Researcher: The target is a DUF5753 domain-containing protein from Deinococcus, possibly just one domain of it, and the binder is a nanobody.

Target sequence: MGWRIFATAEIRDSHATLYLTPQQTVCLRAKAGEALLLDRAYATVEDAIMDAAVQPQLPQPLYDALLDAVERRSHAEAEELRWTPQWPDDS

Starting nanobody: EVQLVESGGGLVQPGGSLRLSCVGSGRIEDANFLGWYRQAPGQEPEFLARIGWDGELKYADSVKGRFTISRDLAKSTVYLQMDYLKPEDTAVYYCNAVDIRTRENAWGQGTQVTVSS

Backbone model:
Amino acid sequence: MGWRIFATAEIRDSHATLYLTPQQTVCLRAKAGEALLLDRAYATVEDAIMDAAVQPQLPQPLYDALLDAVERRSHAEAEELRWTPQWPDDS
Amino acid sequence: EVQLVESGGGLVQPGGSLRLSCVGSGRIEDANFLGWYRQAPGQEPEFLARIGWDGELKYADSVKGRFTISRDLAKSTVYLQMDYLKPEDTAVYYCNAVDIRTRENAWGQGTQVTVSS
């Protein structure tokens, strides 16, 4: 194992996971059942969301859930960076 | 809905400069990504520059140090300053705006830049 989940979303039989790889890239993988909708690598989370936004095969409910999860995680990490308590914000 | 119109293209000699403008109607200020691409005949579109959702600027290696992206929200305009132009910069230049909430992905019709003596 050499990756860390940044955000994940699931709607019925569809799911999307945005994760960090050992190569310090961001990967977005989305499936509907067994069908692969998207499996791409990006330099940043921002790049991944920009691409996901324009991919018509990505169902809107799944995209919305993914965007919400990413925003929650990004907010938590921004609070940690801007305000530096002795331990990470709840994750 | 955002409609984008590019302008400022033209014929310029190698080593010259051009400033492209992209005027948006609608809600260009709502876009999370504003960027520039170019396409030469028979080639795939090439990413050039982007202003991202945190104001972060990104440039393709091929234009870094020569091109500068900027915006003026009061005028609903995105700019691309192009310096030290080379013949290989000859292409149709397109601006792009993406709103990640609505997934609106707007493109202009392009402006031709030709770098030739």

Where is the site?

Modeller: Mostly on helices, at target residues between Glu46 and Val54 and between Gln60 and Glu71, with the connecting loop and Ser91 also contributing. It mixes acidic and hydrophobic side chains. Numbering is sequential along each chain, not by an antibody scheme. All structures and binding outcomes here are computed predictions, not measurements.

Researcher: Each trial changes the parent, the best nanobody so far. What happens with Ile100Thr/Asn105Arg in CDR3?

Modeller: That is predicted to be very damaging. In the parent, Ile100 packs against the target's Ile49 and Leu67 and makes a backbone hydrogen bond to Tyr63, while Asn105 rests on the target's Val54. The variant has no reliable pose. Polar threonine and charged arginine may suit these hydrophobic neighbours poorly.

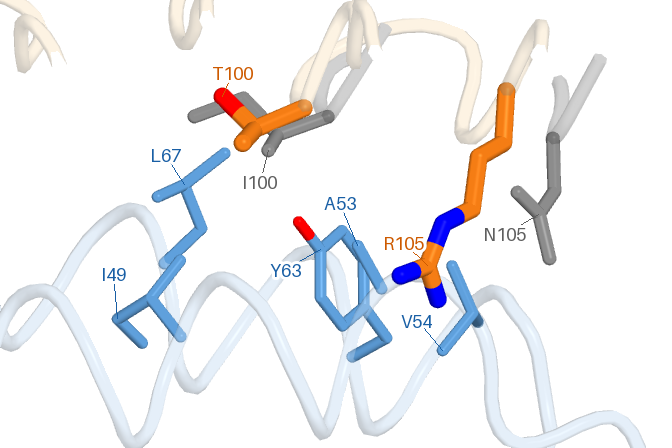
Ile100Thr/Asn105Arg near the target's Ile49, Val54, Tyr63 and Leu67, with old side chains gray, new ones orange and target residues blue. Dashes in these pictures mark polar contacts in a single prediction; the discussion ignores those that don't recur across predictions.

Researcher: And Ile100Phe/Arg101Phe, in the same loop?

Modeller: The pair is predicted to impair binding severely. The parent's Arg101 lies against the target's Leu67 and forms a salt bridge with Glu71. Phenylalanine cannot pair with an acid, and a ring at binder position 100 may be too bulky, but the variant's placement is too uncertain to check.

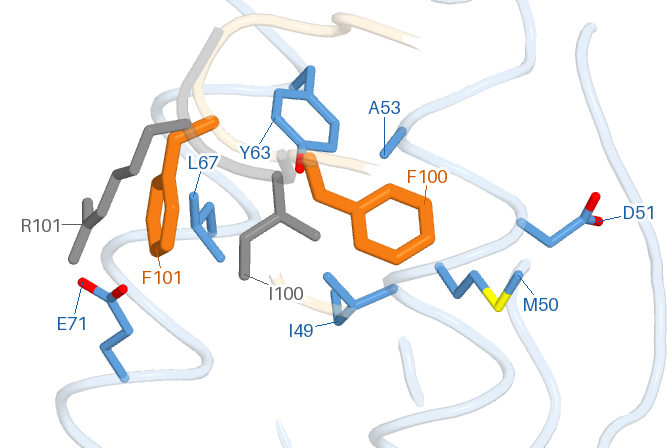
Ile100Phe/Arg101Phe laid onto the parent's pose, near the target's Ile49, Tyr63, Leu67 and Glu71.

Researcher: What about Arg50Gln/Val98Ser, in CDR2 and CDR3?

Modeller: It is predicted to be highly damaging. The binder's Arg50 forms salt bridges with the target's Glu46 and Asp47 and packs on Met50, while Val98 meets the target's Val54. No convincing complex emerges, plausibly because glutamine lacks the charge and serine the hydrophobic surface.

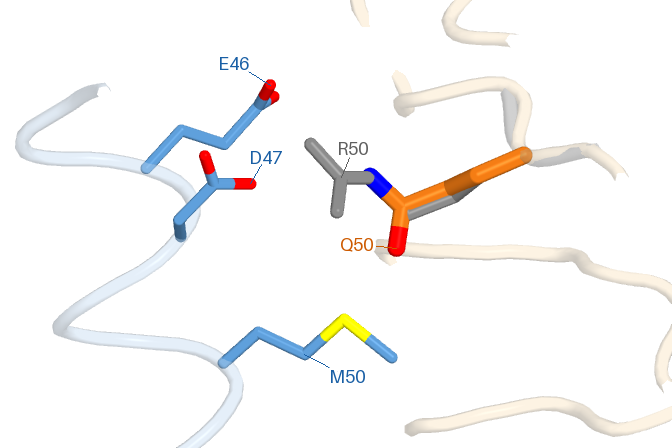
Arg50Gln laid onto the parent's pose, beside the target's Glu46, Asp47 and Met50.

Researcher: How does Phe33Tyr/Gly52Ser fare, in CDR1 and CDR2?

Modeller: It is predicted to be tolerated, with about the same result, so the parent stays. Tyr33 keeps phenylalanine's packing on the target's Glu46 and Met50 and adds a hydrogen bond to Asp47. Ser52 packs on Glu46, which glycine only grazed. However, the binder's Trp53 loses its backbone hydrogen bond to Glu46, perhaps offsetting the gains.

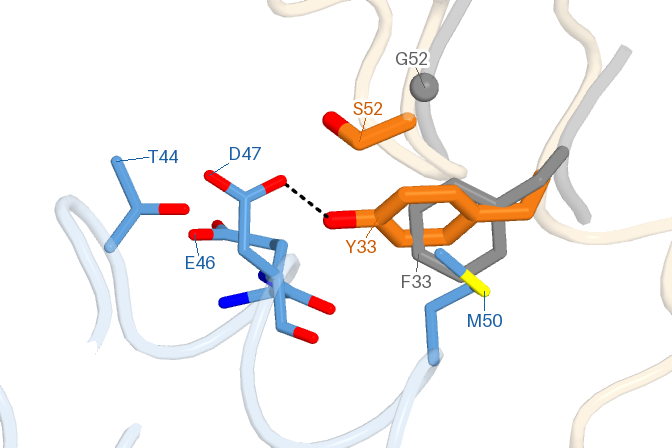
Phe33Tyr/Gly52Ser beside the target's Glu46, Asp47 and Met50.

Researcher: And Asp54Ser/Arg103Lys?

Modeller: A large impairment of binding is predicted. Asp54, in CDR2, hardly reaches the target's Glu46. Arg103, in CDR3, hydrogen-bonds to the target backbone at Ala52, Ala53, Gln55 and Leu58, also bonds to Gln60, and packs on Ala53 and Tyr63. The variant has no dependable pose. I suspect lysine, which keeps the charge but lacks arginine's broad, flat array of hydrogen-bond donors.

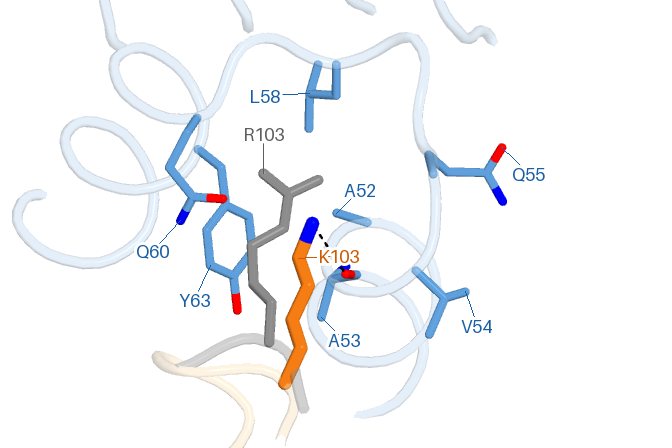
Arg103Lys among the target's Ala52, Ala53, Gln55, Leu58, Gln60 and Tyr63.

Researcher: What does Val98Tyr/Arg103Leu do?

Modeller: It is predicted to impair binding greatly. Leucine's side chain cannot donate Arg103's hydrogen bonds, and tyrosine may crowd the spot where valine meets the target's Val54. With the binding geometry unresolved, both remain inferences.

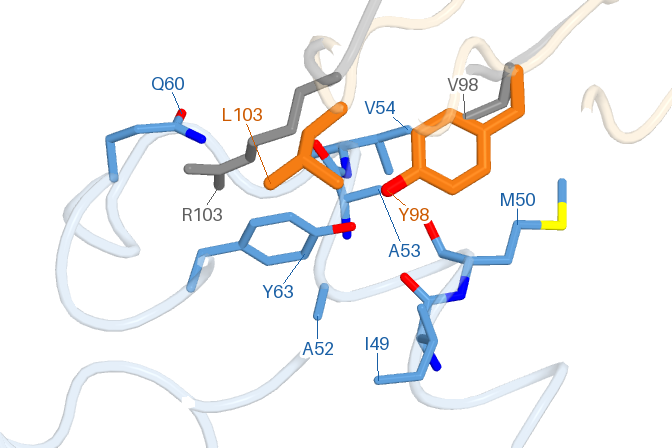
Val98Tyr/Arg103Leu laid onto the parent's pose, near the target's Met50, Ala53, Val54 and Tyr63.

Researcher: Then Lys58Arg/Arg103Ile?

Modeller: This combination is predicted to be severely damaging, and it cannot be placed with confidence. Lys58, in CDR2, forms a salt bridge with the target's Asp47, which arginine could in principle retain. Isoleucine is the likelier cause, since it would leave the target's backbone carbonyls without Arg103's donors.

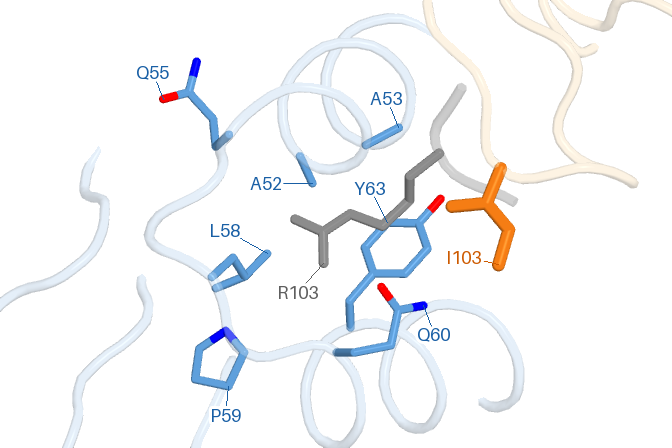
Arg103Ile laid onto the parent's pose, near the target's Ala52, Gln55, Leu58 and Tyr63.

Researcher: How about Ile100Val/Arg101Met?

Modeller: Binding is predicted to be strongly impaired. Valine offers less surface to the target's Ile49 and Leu67. Methionine could mimic arginine's aliphatic stem, but not its salt bridge to the target's Glu71. No trustworthy pose results, and either loss could be responsible.

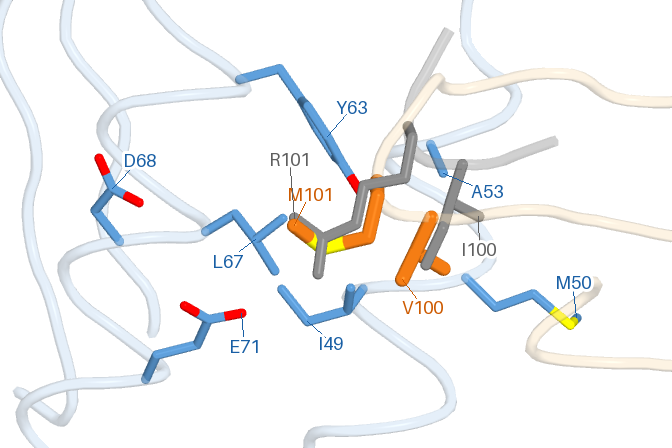
Ile100Val/Arg101Met near the target's Ile49, Leu67, Asp68 and Glu71.

Researcher: And Asn96Trp/Arg101Ser, both in CDR3?

Modeller: Those are predicted to be very damaging, leaving the pose undetermined. Asn96 only brushes the target's Met50, and tryptophan may not fit there. Serine would give up both Arg101's charge and its reach to the target's Leu67.

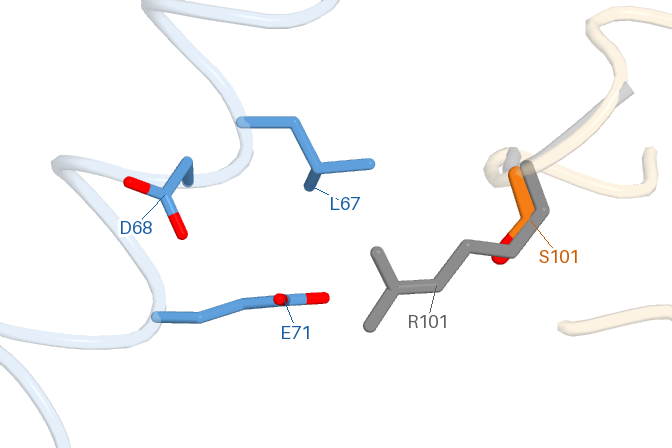
Arg101Ser beside the target's Leu67, Asp68 and Glu71.

Researcher: What comes of Lys58Ser/Asn105Ile?

Modeller: It is predicted to impair binding, though less drastically. Serine cannot keep the salt bridge to the target's Asp47. Isoleucine looks a reasonable partner for the target's Val54, but without a credible pose I cannot tell whether it helps or hurts.

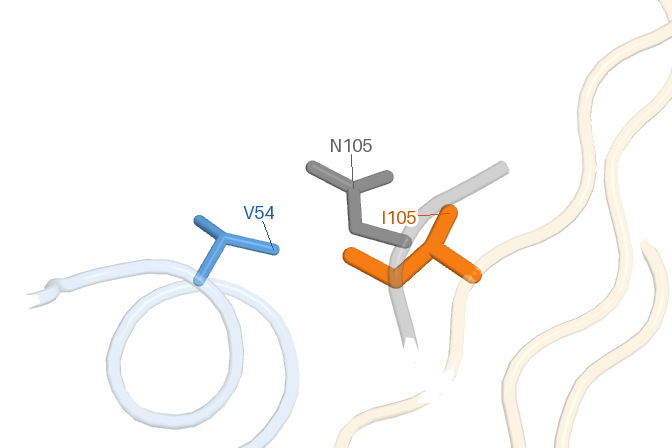
Asn105Ile next to the target's Val54.

Researcher: And Phe33Met/Gly52Leu?

Modeller: That is predicted to be damaging, with no settled arrangement on the target. Flexible methionine replaces a flat ring lying on the target's Glu46 and Met50, and leucine adds bulk where glycine skims Glu46. Either might disturb the fit.

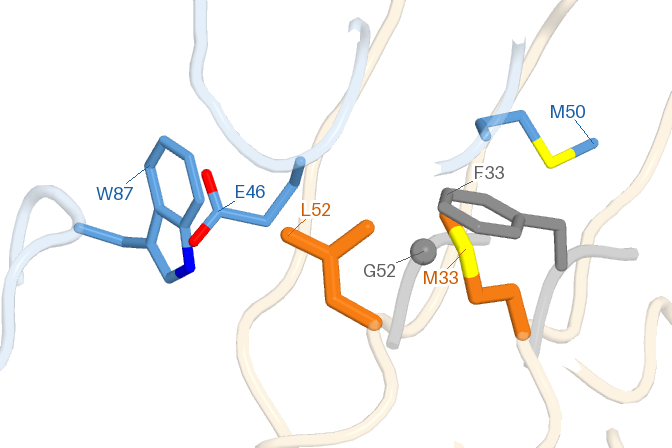
Phe33Met/Gly52Leu near the target's Glu46, Met50 and Trp87.

Researcher: What about Phe33Tyr/Val98Leu?

Modeller: It is predicted to be advantageous and becomes the parent. Leu98 extends valine's contact with the target's Val54 to include Met50 and Ala53. Tyr33 keeps the ring packing on the target's Glu46 and Met50, although the binder's Trp53 loses its packing and backbone hydrogen bond with Glu46. Fuller coverage of the hydrophobic patch is a plausible reason, but neither change is tested alone.

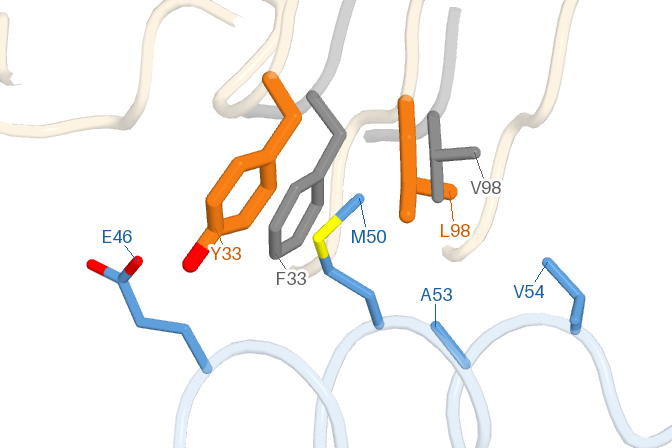
Phe33Tyr/Val98Leu against the target's Glu46, Met50, Ala53 and Val54.

Researcher: On that parent, what does Ala31Tyr/Asp99His do?

Modeller: It is predicted to improve binding, and both changes are carried forward. Neither position, in CDR1 and CDR3 respectively, touches the target consistently before or after, so contacts don't explain this. Removing a negative charge may suit an acidic target, or the loops may be better supported.

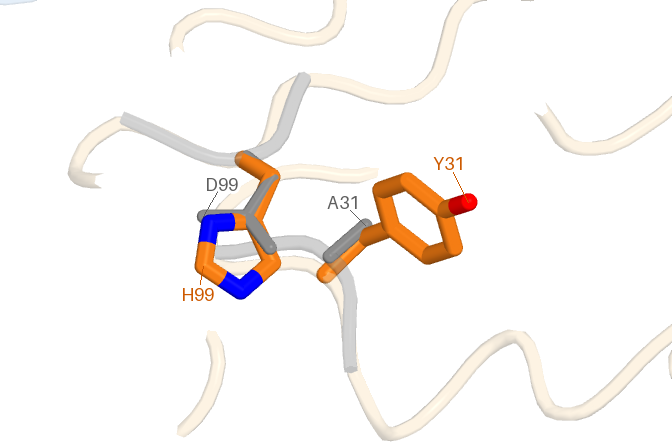
Ala31Tyr/Asp99His, with no target residue close enough to be drawn.

Researcher: And Tyr33Val/Arg101Leu?

Modeller: The pair is predicted to be highly damaging. In this parent, Arg101 forms salt bridges with the target's Asp68 and Glu71, which leucine cannot do. Valine also removes the ring over the target's Glu46 and Met50. The variant's position is uncertain, and both losses may count.

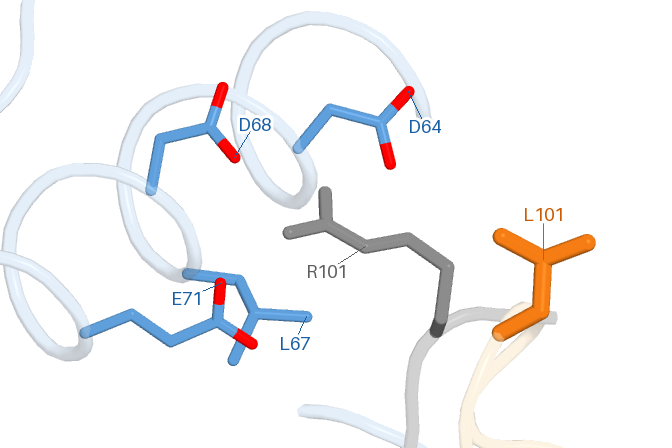
Arg101Leu laid onto the parent's pose, near the target's Asp64, Leu67, Asp68 and Glu71.

Researcher: How does Leu98Val/Arg101Leu compare?

Modeller: It is predicted to impair binding sharply, with no clear pose. Valine shortens the side chain that packs on the target's Met50 and Ala53, but the starting design had a defined pose with it. That points toward Arg101, whose every replacement so far removes a positive charge facing target acids.

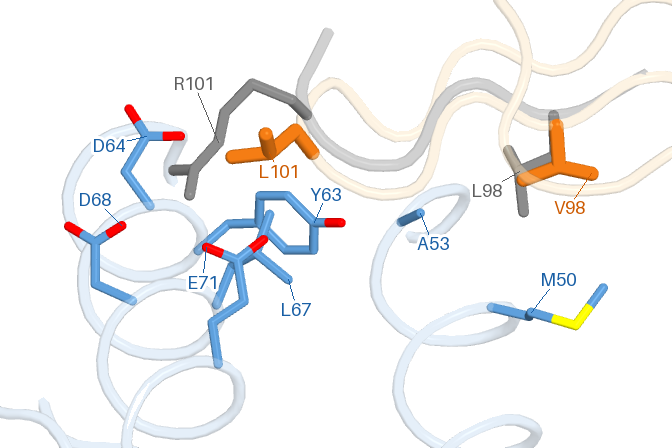
Leu98Val/Arg101Leu laid onto the parent's pose, near the target's Met50, Ala53, Asp68 and Glu71.

Researcher: What about Tyr33His/Arg103Met?

Modeller: They are predicted to be severely damaging. Histidine offers a smaller, more polar ring to the target's Met50. Methionine is long and flexible but has none of Arg103's donors for the target backbone. That seems the greater loss, though no reliable complex is available to inspect.

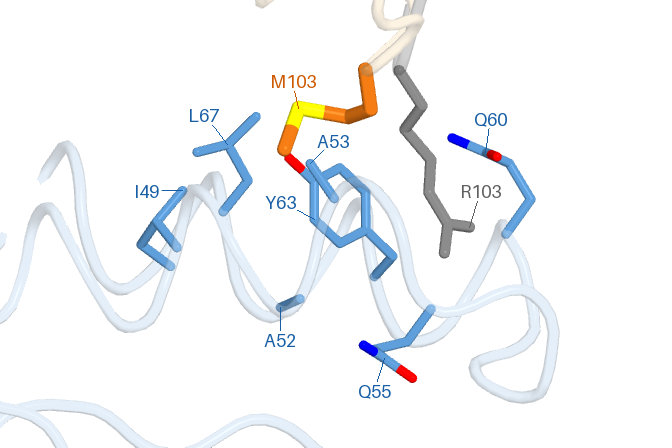
Arg103Met laid onto the parent's pose, among the target's Ala52, Ala53, Gln55, Gln60 and Tyr63.

Researcher: And Arg50Ser/Leu98Val?

Modeller: Binding is predicted to be greatly impaired. Ser50 makes no lasting contact, so the parent's salt bridges from this position to the target's Glu46 and Asp47 vanish, along with its packing on Met50. Val98 keeps the target's Met50 but loses Ala53. The binder's Trp53 regains packing on Glu46, evidently too little to compensate.

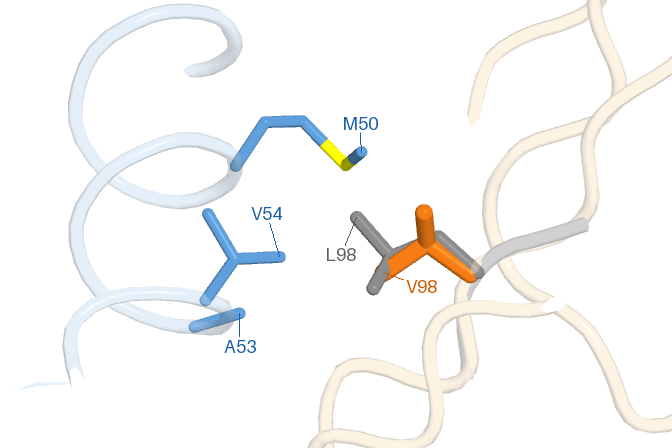
Leu98Val beside the target's Met50, Ala53 and Val54.

Researcher: What happens with Leu98Ser/Arg103Lys?

Modeller: This is predicted to be very damaging. Ser98 only grazes the target's Ala53 and Val54, where leucine packed on Met50 and Ala53. Lys103 packs on the target's Ala53, Leu58, Gln60 and Tyr63, but of arginine's hydrogen bonds it keeps just the one to Gln55's backbone. The binder's Tyr37, Thr102 and Asn105 gain contacts with the target's Val54, Gln60 and Ala53 respectively, without rescuing it. Charge alone appears insufficient at binder position 103.

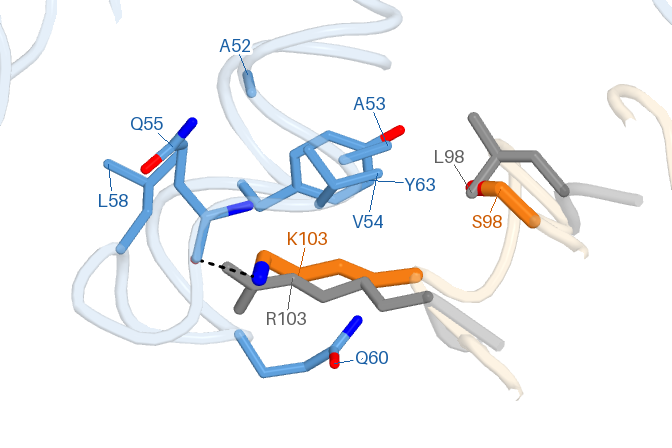
Leu98Ser/Arg103Lys near the target's Ala53, Val54, Gln55, Leu58, Gln60 and Tyr63.

Researcher: And Trp53Ser/Glu56Arg, in CDR2?

Modeller: That is predicted to be advantageous and is kept. Neither position holds a persistent target contact in the parent or the variant, so any explanation is indirect. In the starting design, Glu56 sat near the like charge of the target's Glu46, so arginine may improve the electrostatics. Trp53 had already lost its contacts and may be dispensable.

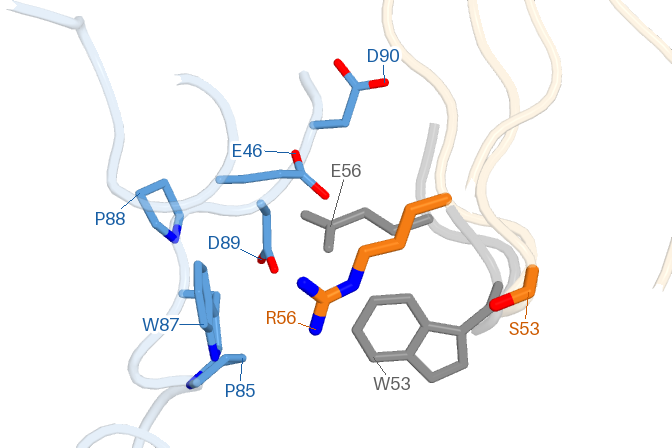
Trp53Ser/Glu56Arg near the target's Glu46, Trp87, Asp89 and Asp90.

Researcher: Which design is best overall?

Modeller: That one, carrying Ala31Tyr/Phe33Tyr/Trp53Ser/Glu56Arg/Val98Leu/Asp99His. It is predicted to improve binding greatly over the start, although confidence in its interface is only moderate.

Final nanobody: EVQLVESGGGLVQPGGSLRLSCVGSGRIEDYNYLGWYRQAPGQEPEFLARIGSDGRLKYADSVKGRFTISRDLAKSTVYLQMDYLKPEDTAVYYCNALHIRTRENAWGQGTQVTVSS

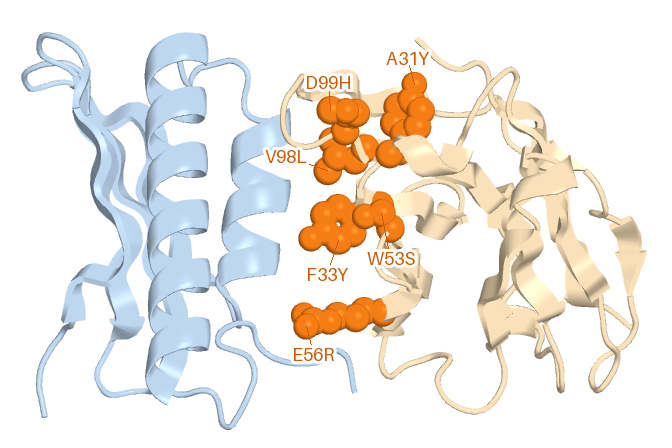
The whole final complex, with the target pale blue, the binder pale orange and side chains that differ from the start as orange spheres.

Researcher: So what does this target want from a binder?

Modeller: The predictions favor positive charges on either side of a hydrophobic centre. In the final design, the binder's Arg50 pairs with the target's Glu46 and Asp47, and Lys58 with Asp47. On the other side, Arg101 pairs with the target's Asp64, Asp68 and Glu71. Position 103 appears to need arginine specifically, to hydrogen-bond with the target backbone where helix gives way to loop.

In the centre, they favor an aromatic ring at binder position 33, where tyrosine packs on the target's Met50 and hydrogen-bonds to Glu46. Leu98 covers the target's Met50 and Ala53, Ile100 meets Ile49, Met50 and Leu67, and Asn105 rests on Val54. Removing acids from the binder's periphery also accompanies predicted gains.

They disfavor neutralizing those basic residues, swapping Arg103 even for lysine, replacing Ile100, and putting serine or tyrosine at binder position 98. Every trial combines changes, so each single-position preference remains an inference.